Engineer: This site mixes greasy helix surfaces with acidic side chains and a loop that offers basic residues and backbone groups. An antibody has to cover the nonpolar parts while finding partners for the polar ones. The target is GH17692 from Drosophila grimshawi, possibly just one domain of it.

Target sequence: MADQYEVLESLALQESVETEILDKCRQSPNGATNMAELLADKRSHIAMPGIYLMAAMNLCSQGKVRVQQKGQHLTEDASTADNLIITLLN

Starting Fv: VH: EVQLVESGGDLVKPGGSLKLSCAASRFTYFFDYMSWVRQTPDKRLEWVATINLVVGIKYYPDSVKGRFTISRDNAKNTLYLQMSSLRSEDTAMYYCARHSFVSREYWGQGTSVTVSS VL: DVVMTQTPLSLPVSLGDQASISCRSSQSLLDDFGYNRLHWYLQKPGQSPKVLMYKASNRASGVSDRFSGSGSGTDFTLKISRVEAEDLGVYFCSQLLHAPITFGAGTKLELK

Co-folded model of the target and the binder:
Amino acid sequence: MADQYEVLESLALQESVETEILDKCRQSPNGATNMAELLADKRSHIAMPGIYLMAAMNLCSQGKVRVQQKGQHLTEDASTADNLIITLLN
Amino acid sequence: EVQLVESGGDLVKPGGSLKLSCAASRFTYFFDYMSWVRQTPDKRLEWVATINLVVGIKYYPDSVKGRFTISRDNAKNTLYLQMSSLRSEDTAMYYCARHSFVSREYWGQGTSVTVSS
Amino acid sequence: DVVMTQTPLSLPVSLGDQASISCRSSQSLLDDFGYNRLHWYLQKPGQSPKVLMYKASNRASGVSDRFSGSGSGTDFTLKISRVEAEDLGVYFCSQLLHAPITFGAGTKLELK
């Protein structure tokens, strides 16, 4: 029960974030958004950059968006999501 | 069940270094984050580091930034905390924790770090 | 940093009493998905903290239904309907929405 509920909540969260990304792309004149825009009011949220990056990668694997890295990374730890540009495909 | 076992705590002198380990029974990769949390002698809890297990993004409070480094080895299901430039105020019981964005957290039993001359 | 304020810091009780512990945050803990990112923990003597409640009102596995959590946004309450000896210890709240993660100072539930 708890394990199944956790999986269902995780999938619903993923779908909600993917929908937000696609909607932001569709509302943009060039069909694109970036992680900085998606995370604007969420940068204090400890979990949000990872959640949004996973959602963008999943949309990319489904052929719905292209993900491109913009600019140079300024940290030594890992790639940051802030430099990513997400463009709607078709 | 997720089980977490910390090790590597010790008595060290100020300015010293120490590396803590946390062995996990397994990682759940979907939205999971792991953290180090310390409990100081006055029993207050302080967060000291978090890492996203999938993308590797790391977070630190200002009190340890530049001195502590969190890392993981996914093949070994092990989380690490490299501590350097240790100070007496770093004396604490150090716990590793795994938290899920959608469900409960798990905490280990802790490993003791004492920084004293 | 988000400040977490617990009251009271010490709560003397008799077994069988109802107990109520307050946790107040300096910023809203309600995320964009409708979850309050506030957890409650119990630390019994000699033990590590254990998750008691997650997302404000959800009991962790194995936690008695004598425990209930309520609140949203900035004001949260943990209630114990009938205190038993196994409930004694220190209760912490924490917020996991805003970096850095922060904790309340704790509420010690103890016998009169």
């Amino acid at each position: 029960m708890a394990d199944q509920y956790e999986v269902l909540e995780s999938l619903a969260l993923q779908e909600s974030v993917e929908t937000e990304i696609l909607d932001k792309c569709r509302q943009s004149p060039n069909g694109a958004t970036n992680m900085a825009e998606l995370l604007a009011d969420k940068r204090s949220h400890i979990a949000m950059p990872g959640i949004y990056l996973m959602a963008a990668m999943n949309l990319c694997s489904q052929g719905k968006v292209r993900v491109q890295q913009k600019g140079q990374h300024l940290t030594e730890d890992a790639s940051t999501a802030d430099n990513l540009i997400i463009t709607l495909l078709n | 069940e997720v089980q977490l076992v910390e090790s590597g705590g010790d008595l060290v002198k100020p300015g010293g270094s120490l590396k803590l380990s946390c062995a996990a029974s397994r990682f759940t990769y979907f939205f999971d984050y792991m953290s180090w949390v310390r409990q100081t002698p006055d029993k207050r809890l302080e967060w000291v580091a978090t890492i996203n297990l999938v993308v590797g993004i790391k977070y630190y409070p200002d009190s340890v930034k530049g001195r502590f480094t969190i890392s993981r080895d996914n093949a070994k299901n092990t989380l690490y905390l490299q501590m350097s430039s240790l100070r007496s105020e770093d004396t604490a019981m150090y716990y590793c924790a795994r938290h899920s964005f959608v469900s409960r957290e798990y905490w280990g039993q802790g490993t003791s770090v004492t920084v004293s001359s | 940093d988000v400040v977490m304020t617990q009251t009271p810091l010490s709560l003397p009780v008799s077994l069988g009493d109802q107990a109520s512990i307050s946790c107040r945050s300096s910023q809203s803990l309600l995320d964009d998905f409708g979850y309050n990112r506030l957890h409650w923990y119990l630390q019994k003597p000699g033990q590590s903290p254990k998750v008691l409640m997650y997302k404000a009102s959800n009991r962790a596995s194995g936690v008695s239904d004598r425990f209930s959590g309520s609140g949203s946004g900035t004001d949260f309450t943990l209630k114990i309907s009938r205190v038993e000896a196994e409930d004694l210890g220190v209760y912490f709240c924490s917020q996991l929405l805003h970096a850095p993660i922060t904790f309340g100072a704790g509420t010690k539930l103890e016998l009169k």

How does the interface begin?

Analyst: Every structure and effect here is a prediction, with no binding measurements involved. Numbering runs sequentially along each chain. Binder residues carry VH or VL, and unlabelled residues are the target's. VH Phe31 and VH Phe101 cover a helical patch around Leu13 and Ile51, both chains meet the loop at Ile46, and VL Lys55 forms a salt bridge with Glu9. Each variant is compared with the template, the best design so far.

Engineer: What happens with VH F31I/M34L/S103P and VL A99T?

Analyst: They are predicted to destabilize the complex greatly. VH Phe31 lies across two helices, VH Ser103 hydrogen-bonds to Glu6, and VL Ala99 bonds to the Ser44 backbone. The variant has no reliable docked structure, so the cause is unclear.

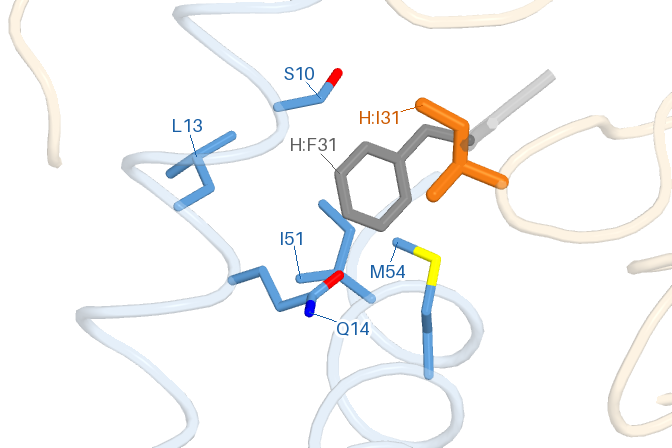
VH F31I near Leu13, Gln14, Ile51 and Met54, with the old side chain gray, the new one orange and target residues blue. These views use one predicted model apiece and draw its polar contacts as dashes; the text counts only contacts that most of the models share.

Engineer: And VH N52D alone?

Analyst: It is predicted to be neutral, so the template stays. Asparagine only grazes Gly50, and aspartate is similarly distant from Gly50 and Ile46. Nearby, VL Asp32 trades its Lys42 salt bridge for a bond to the Arg43 backbone.

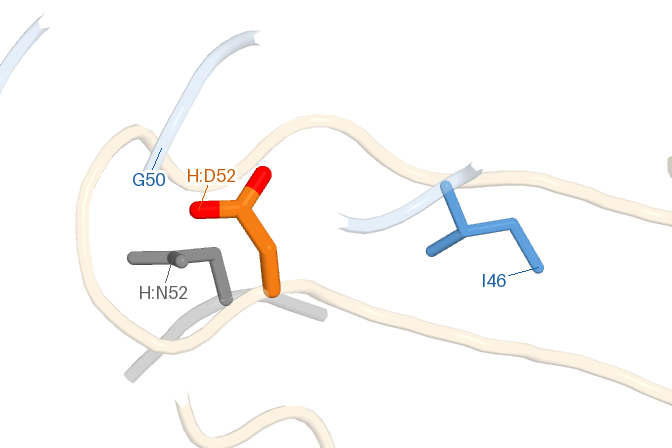
VH N52D beside Ile46 and Gly50.

Engineer: What about VH Y33N with VL F33L/Y35F/A99R?

Analyst: A predicted loss. VL Phe33 covers Leu13, Val17 and Met48, and leucine may fill that space less well. With no dependable model of this complex, that remains a guess.

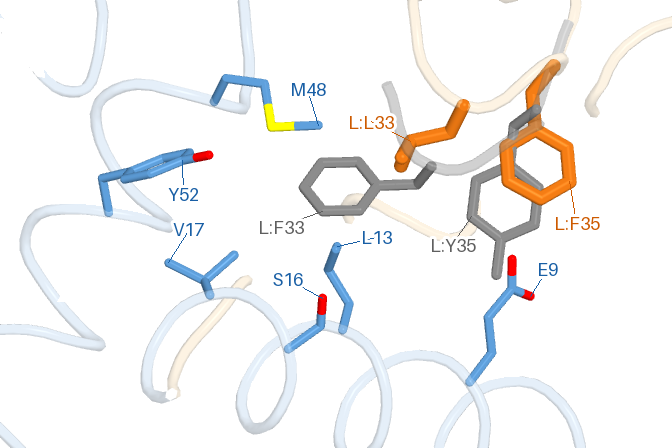
VL F33L/Y35F near Glu9, Leu13, Val17 and Met48.

Engineer: How do VH F31I/N52D/K58I and VL H98Q fare?

Analyst: They are expected to enhance affinity, and become the template. The binder shifts: VH Ile31 keeps Ile51 and Met54 and adds Gly50, while leaving Ser10, Leu13 and Gln14. VH Val54 and VH Val55 reach Gly50 and Pro49. The other mutated residues hardly contact the target, so the new fit may matter more than any single side chain.

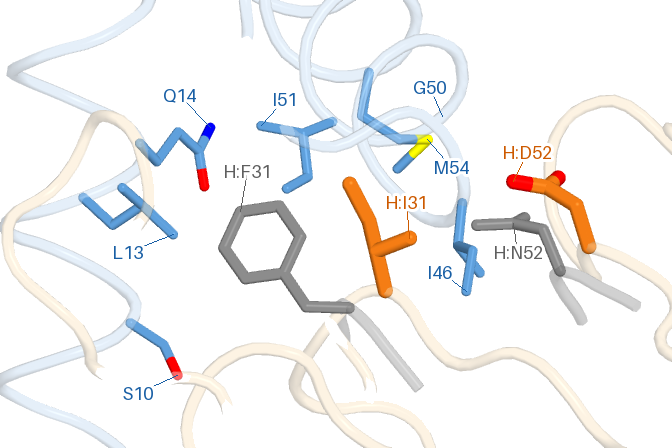
VH F31I/N52D near Ile46, Gly50, Ile51 and Met54.

Engineer: Next, VH Y29N/I31F/Y59R/S103D?

Analyst: That is predicted to be deleterious. VH Asn29 loses the tyrosine's contact with Val7, VH Phe31 reaches only Met54, and VH Arg59 keeps a bond to the His45 backbone but leaves Ile46. VH Asp103 parts from Glu6, perhaps through repulsion between like charges.

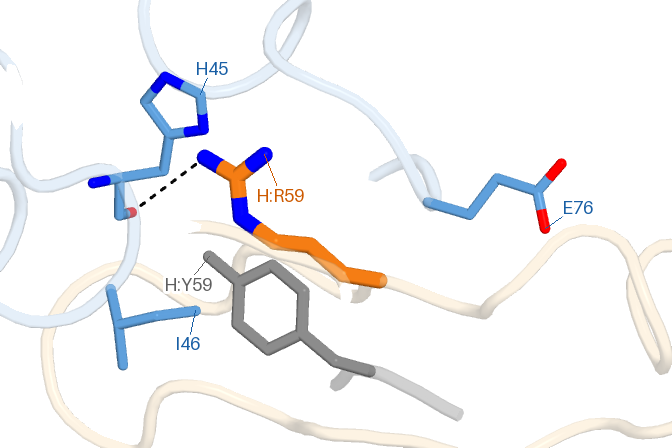
VH Y59R beside His45, Ile46 and Glu76.

Engineer: What does VH V55T with VL A99Y do?

Analyst: The pair is predicted to stabilize the complex and is carried forward. VH Thr55, shaped much like valine, keeps Pro49 and Leu53 but releases Leu74. VL Tyr99 rests against Ile46, which alanine scarcely reaches. VH Asp52 now bonds to the Gly50 backbone and VL Asp32 to that of Ser44. Both the added cover and these bonds could contribute.

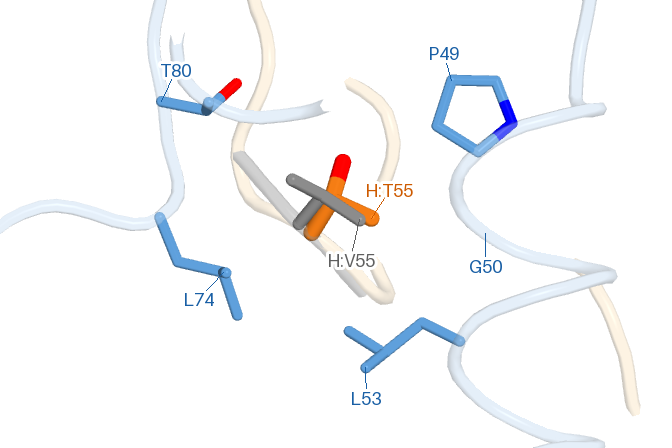
VH V55T near Pro49, Leu53 and Leu74.

Engineer: And reverting with VL Q98H?

Analyst: This is expected to reduce affinity. Glutamine bonds to the Arg43 backbone and leans on His45, whereas histidine only brushes Ser44. VL Asp32 and VL Leu97 also lose their bonds to Ser44, which a new salt bridge to Arg43 apparently fails to offset.

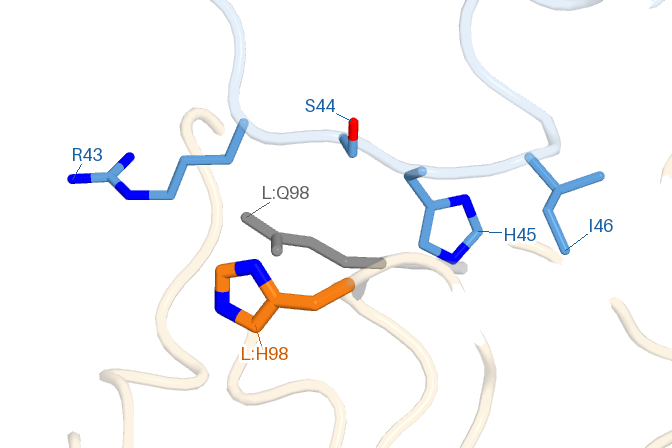
VL Q98H beside Arg43, Ser44 and His45.

Engineer: How about VH F30Y/I57P with VL S28P/Y99H?

Analyst: A large predicted loss. VH Tyr30 bonds to Asp3 and Glu6 but gives up the phenylalanine's contacts with Ser10, Leu11 and Met54. VH Pro57 moves from Pro49 toward Ala78 and Ser79. Bonds to the Gly50 and Ser44 backbones disappear, possibly because the prolines constrain the binder's loops.

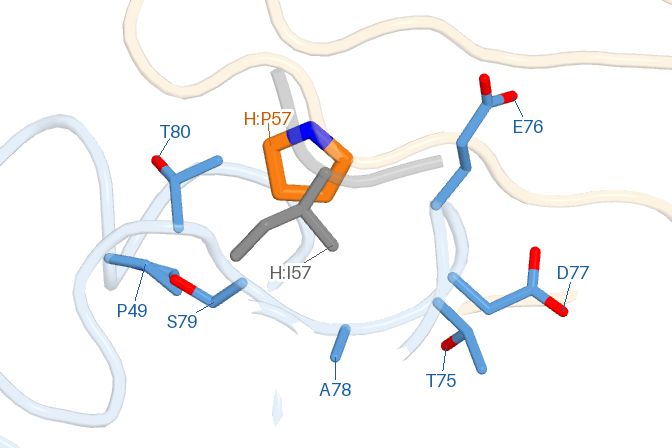
VH I57P near Pro49, Glu76, Ala78 and Ser79.

Engineer: What comes of VH F101I?

Analyst: It is predicted to be beneficial and joins the template. Phenylalanine contacts Leu13, Ala47, Met48 and Ile51, while isoleucine keeps just Ala47 and Ile51. However, VL Arg37 gains hydrogen bonds to Ser44 and the Ile46 backbone. The smaller side chain may make room for that arginine, outweighing a lost bond between VH Ser103 and Glu6.

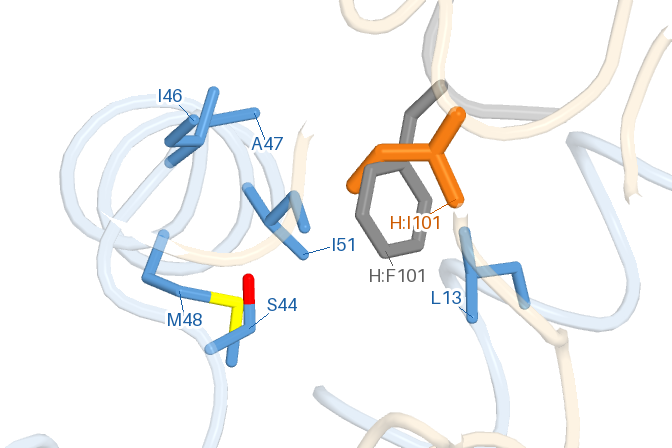
VH F101I among Leu13, Ala47, Met48 and Ile51.

Engineer: And VH I31D/D32N/I57E?

Analyst: A predicted gain, giving a new template. VH Asp31 lets go of Ile51, VH Asn32 comes to rest on Ala47, and VH Glu57 exchanges contacts with Pro49, Leu74 and Thr75 for a bond to the Thr80 backbone. This edge may suit polar groups, though the mutations' shares cannot be separated.

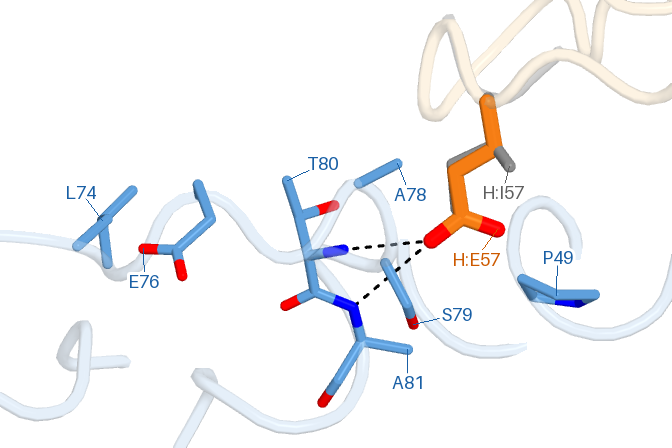
VH I57E near Pro49, Leu74 and Thr80.

Engineer: What about VL L30I/Y99G?

Analyst: They are predicted to destabilize the complex. Both positions gain backbone hydrogen bonds, VL Ile30 to Arg43 and VL Gly99 to His45. Yet glycine has no side chain to replace the tyrosine on Ile46, which plausibly costs more.

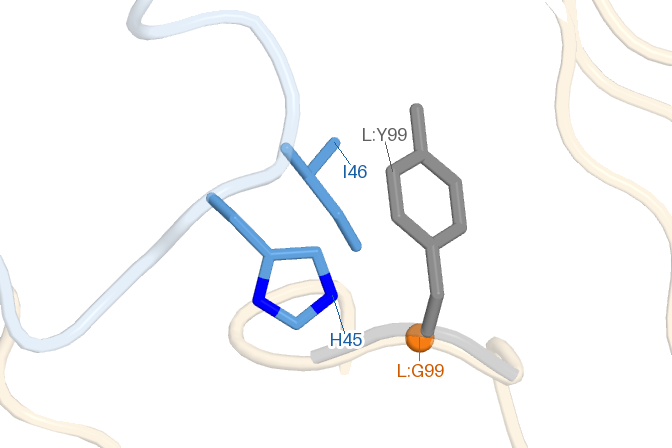
VL Y99G beside His45 and Ile46.

Engineer: Then VH T55I/S103G with VL Y35R/Y99H?

Analyst: These are expected to reduce affinity sharply. VH Ile55 and VL His99 keep their predecessors' partners, but VH Gly103 leaves Glu6. VL Tyr35 bonds to Glu9 and lies against Leu13, while arginine barely reaches either, despite a charge complementary to Glu9. Bonds from VH Asp52 to Gly50 and VL Gln98 to Arg43 also go.

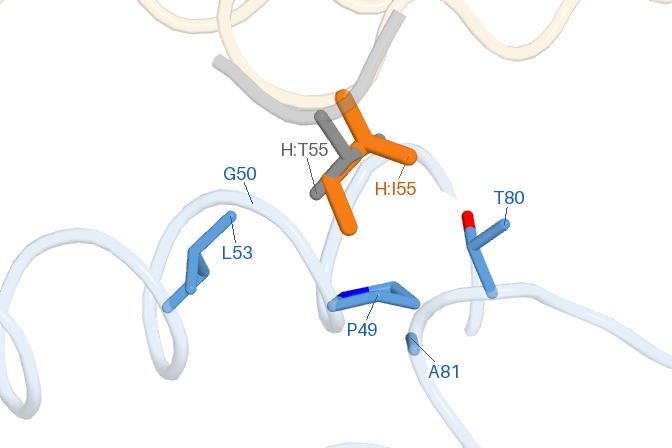
VH T55I near Pro49, Gly50 and Leu53.

Engineer: What does the reversion VH D52N do?

Analyst: It is predicted to be strongly deleterious. Asparagine sits against Pro49 without the bond to Gly50, and the binder shifts, pulling VH Val54 off Gly50 and Met54. Gly50 lies near the start of a helix, where exposed backbone NH groups suit a carboxylate. Since the opposite swap is neutral in the starting design, aspartate's value seems to depend on the surrounding fit.

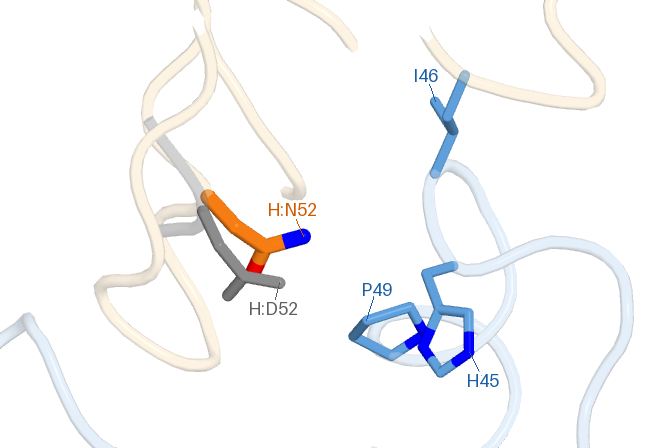
VH D52N near His45, Ile46 and Pro49, with the old binder laid onto the new pose.

Engineer: And VH D52A/T55H with VL Y35R/R37V?

Analyst: The predicted loss is large. VH His55 keeps Pro49 and Leu53, but VH Ala52 cannot replace the bond to Gly50, VL Arg35 loses the one to Glu9, and VL Val37 abandons Ser44 and Ile46. Removing these polar anchors together probably explains it.

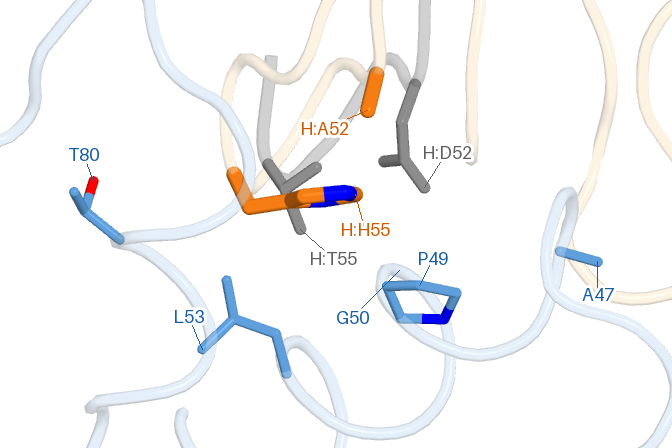
VH D52A/T55H near Ala47, Pro49, Gly50 and Leu53.

Engineer: How does VL D31Y/R37T fare?

Analyst: It is predicted to destabilize the complex severely. VL Asp31 only skirts Arg43 and Ser44, while VL Arg37 bonds directly to that loop. The variant's placement is too uncertain to say what replaces those contacts.

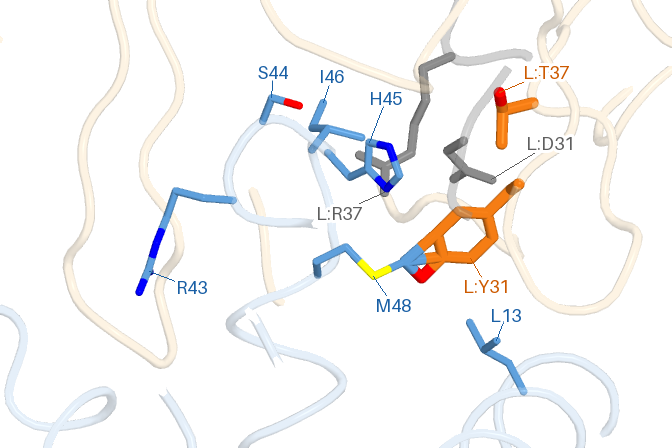
VL D31Y/R37T near Arg43, Ser44, His45 and Ile46.

Engineer: What about VL Q98H on the present template?

Analyst: Here it is predicted to be neutral, and glutamine stays. Histidine again loses the bond to Arg43 and only skims His45 and Ile46, while VL Leu97 gains His45. The contacts do not clearly explain why the loss is tolerated this time.

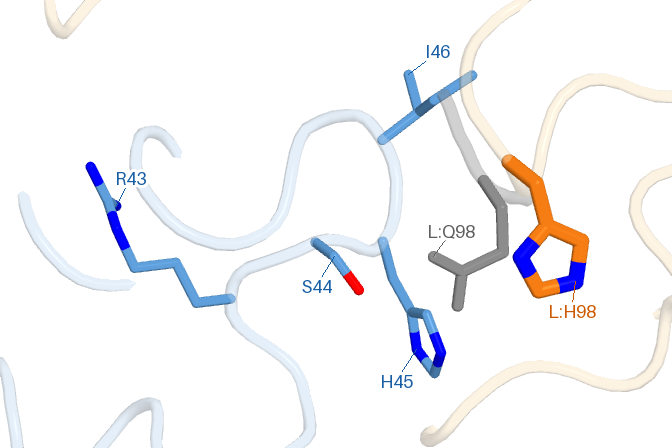
VL Q98H near Arg43, His45 and Ile46.

Engineer: And VL R37T by itself?

Analyst: It is expected to reduce affinity. Threonine touches His45 but appears too short to make arginine's bonds to Ser44 and Ile46, and VL Asp32 loses Arg43 and Met48. The drop is smaller than with VL D31Y included, suggesting that mutation carries its own cost.

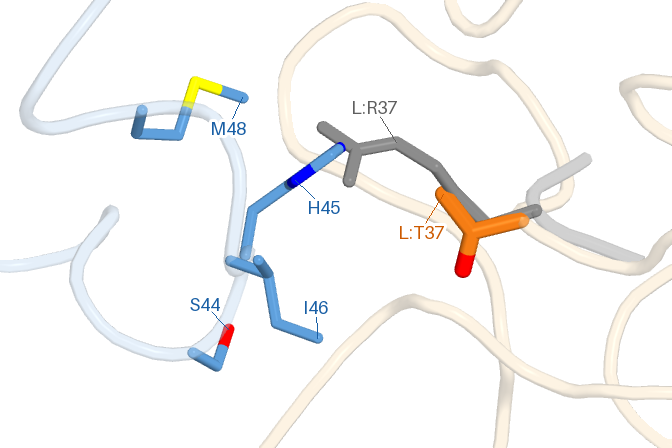
VL R37T near Ser44, His45, Ile46 and Met48.

Engineer: What happens with VH V102D and VL D32P?

Analyst: A large predicted loss. VH Val102 sits against Glu9 and Ser10, and aspartate withdraws, perhaps repelled by the acidic helix. VL Pro32 contacts His45 and Met48 but lacks aspartate's bonds to the Arg43 and Ser44 backbones. The binder shifts, and VH Asp52 loses Gly50.

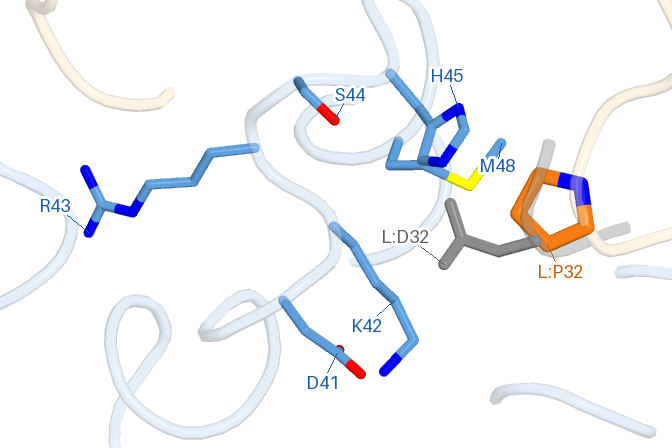
VL D32P near Lys42, Arg43, Ser44, His45 and Met48.

Engineer: Which design comes out best overall?

Analyst: The one carrying VH F31D/D32N/N52D/V55T/I57E/K58I/F101I and VL H98Q/A99Y. It has a confidently modelled interface and a large predicted gain over the start.

Final Fv: VH: EVQLVESGGDLVKPGGSLKLSCAASRFTYFDNYMSWVRQTPDKRLEWVATIDLVTGEIYYPDSVKGRFTISRDNAKNTLYLQMSSLRSEDTAMYYCARHSIVSREYWGQGTSVTVSS VL: DVVMTQTPLSLPVSLGDQASISCRSSQSLLDDFGYNRLHWYLQKPGQSPKVLMYKASNRASGVSDRFSGSGSGTDFTLKISRVEAEDLGVYFCSQLLQYPITFGAGTKLELK

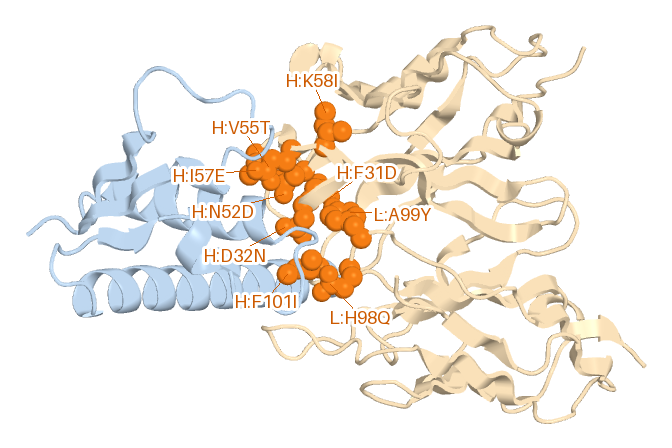
The final complex, with the target pale blue, the binder pale orange and side chains that differ from the start as orange spheres.

Engineer: So what does this target want from a binder?

Analyst: The predictions favor hydrogen bonds to its backbone, set among well-fitted nonpolar contacts. Single mutations give the clearest support to a carboxylate at VH 52 for Gly50, a long donor such as arginine at VL 37 for Ser44 and Ile46, and isoleucine over phenylalanine at VH 101, beside Leu13 and Ile51. Glutamine at VL 98 helps in one setting and is dispensable in another.

With less certainty, since these positions change only in groups, they favor aspartate at VL 32 for the Arg43 and Ser44 backbones, glutamate at VH 57 for Thr80, and aromatic rings at VL 33 for Leu13 and Met48, VL 35 for Glu9 and Leu13, and VL 99 for Ile46. They argue against shortening VL Arg37 or removing the charge of VH Asp52 and, more tentatively, against acids at VH 102 and VH 103, facing Glu6 and Glu9, or prolines in the contacting loops.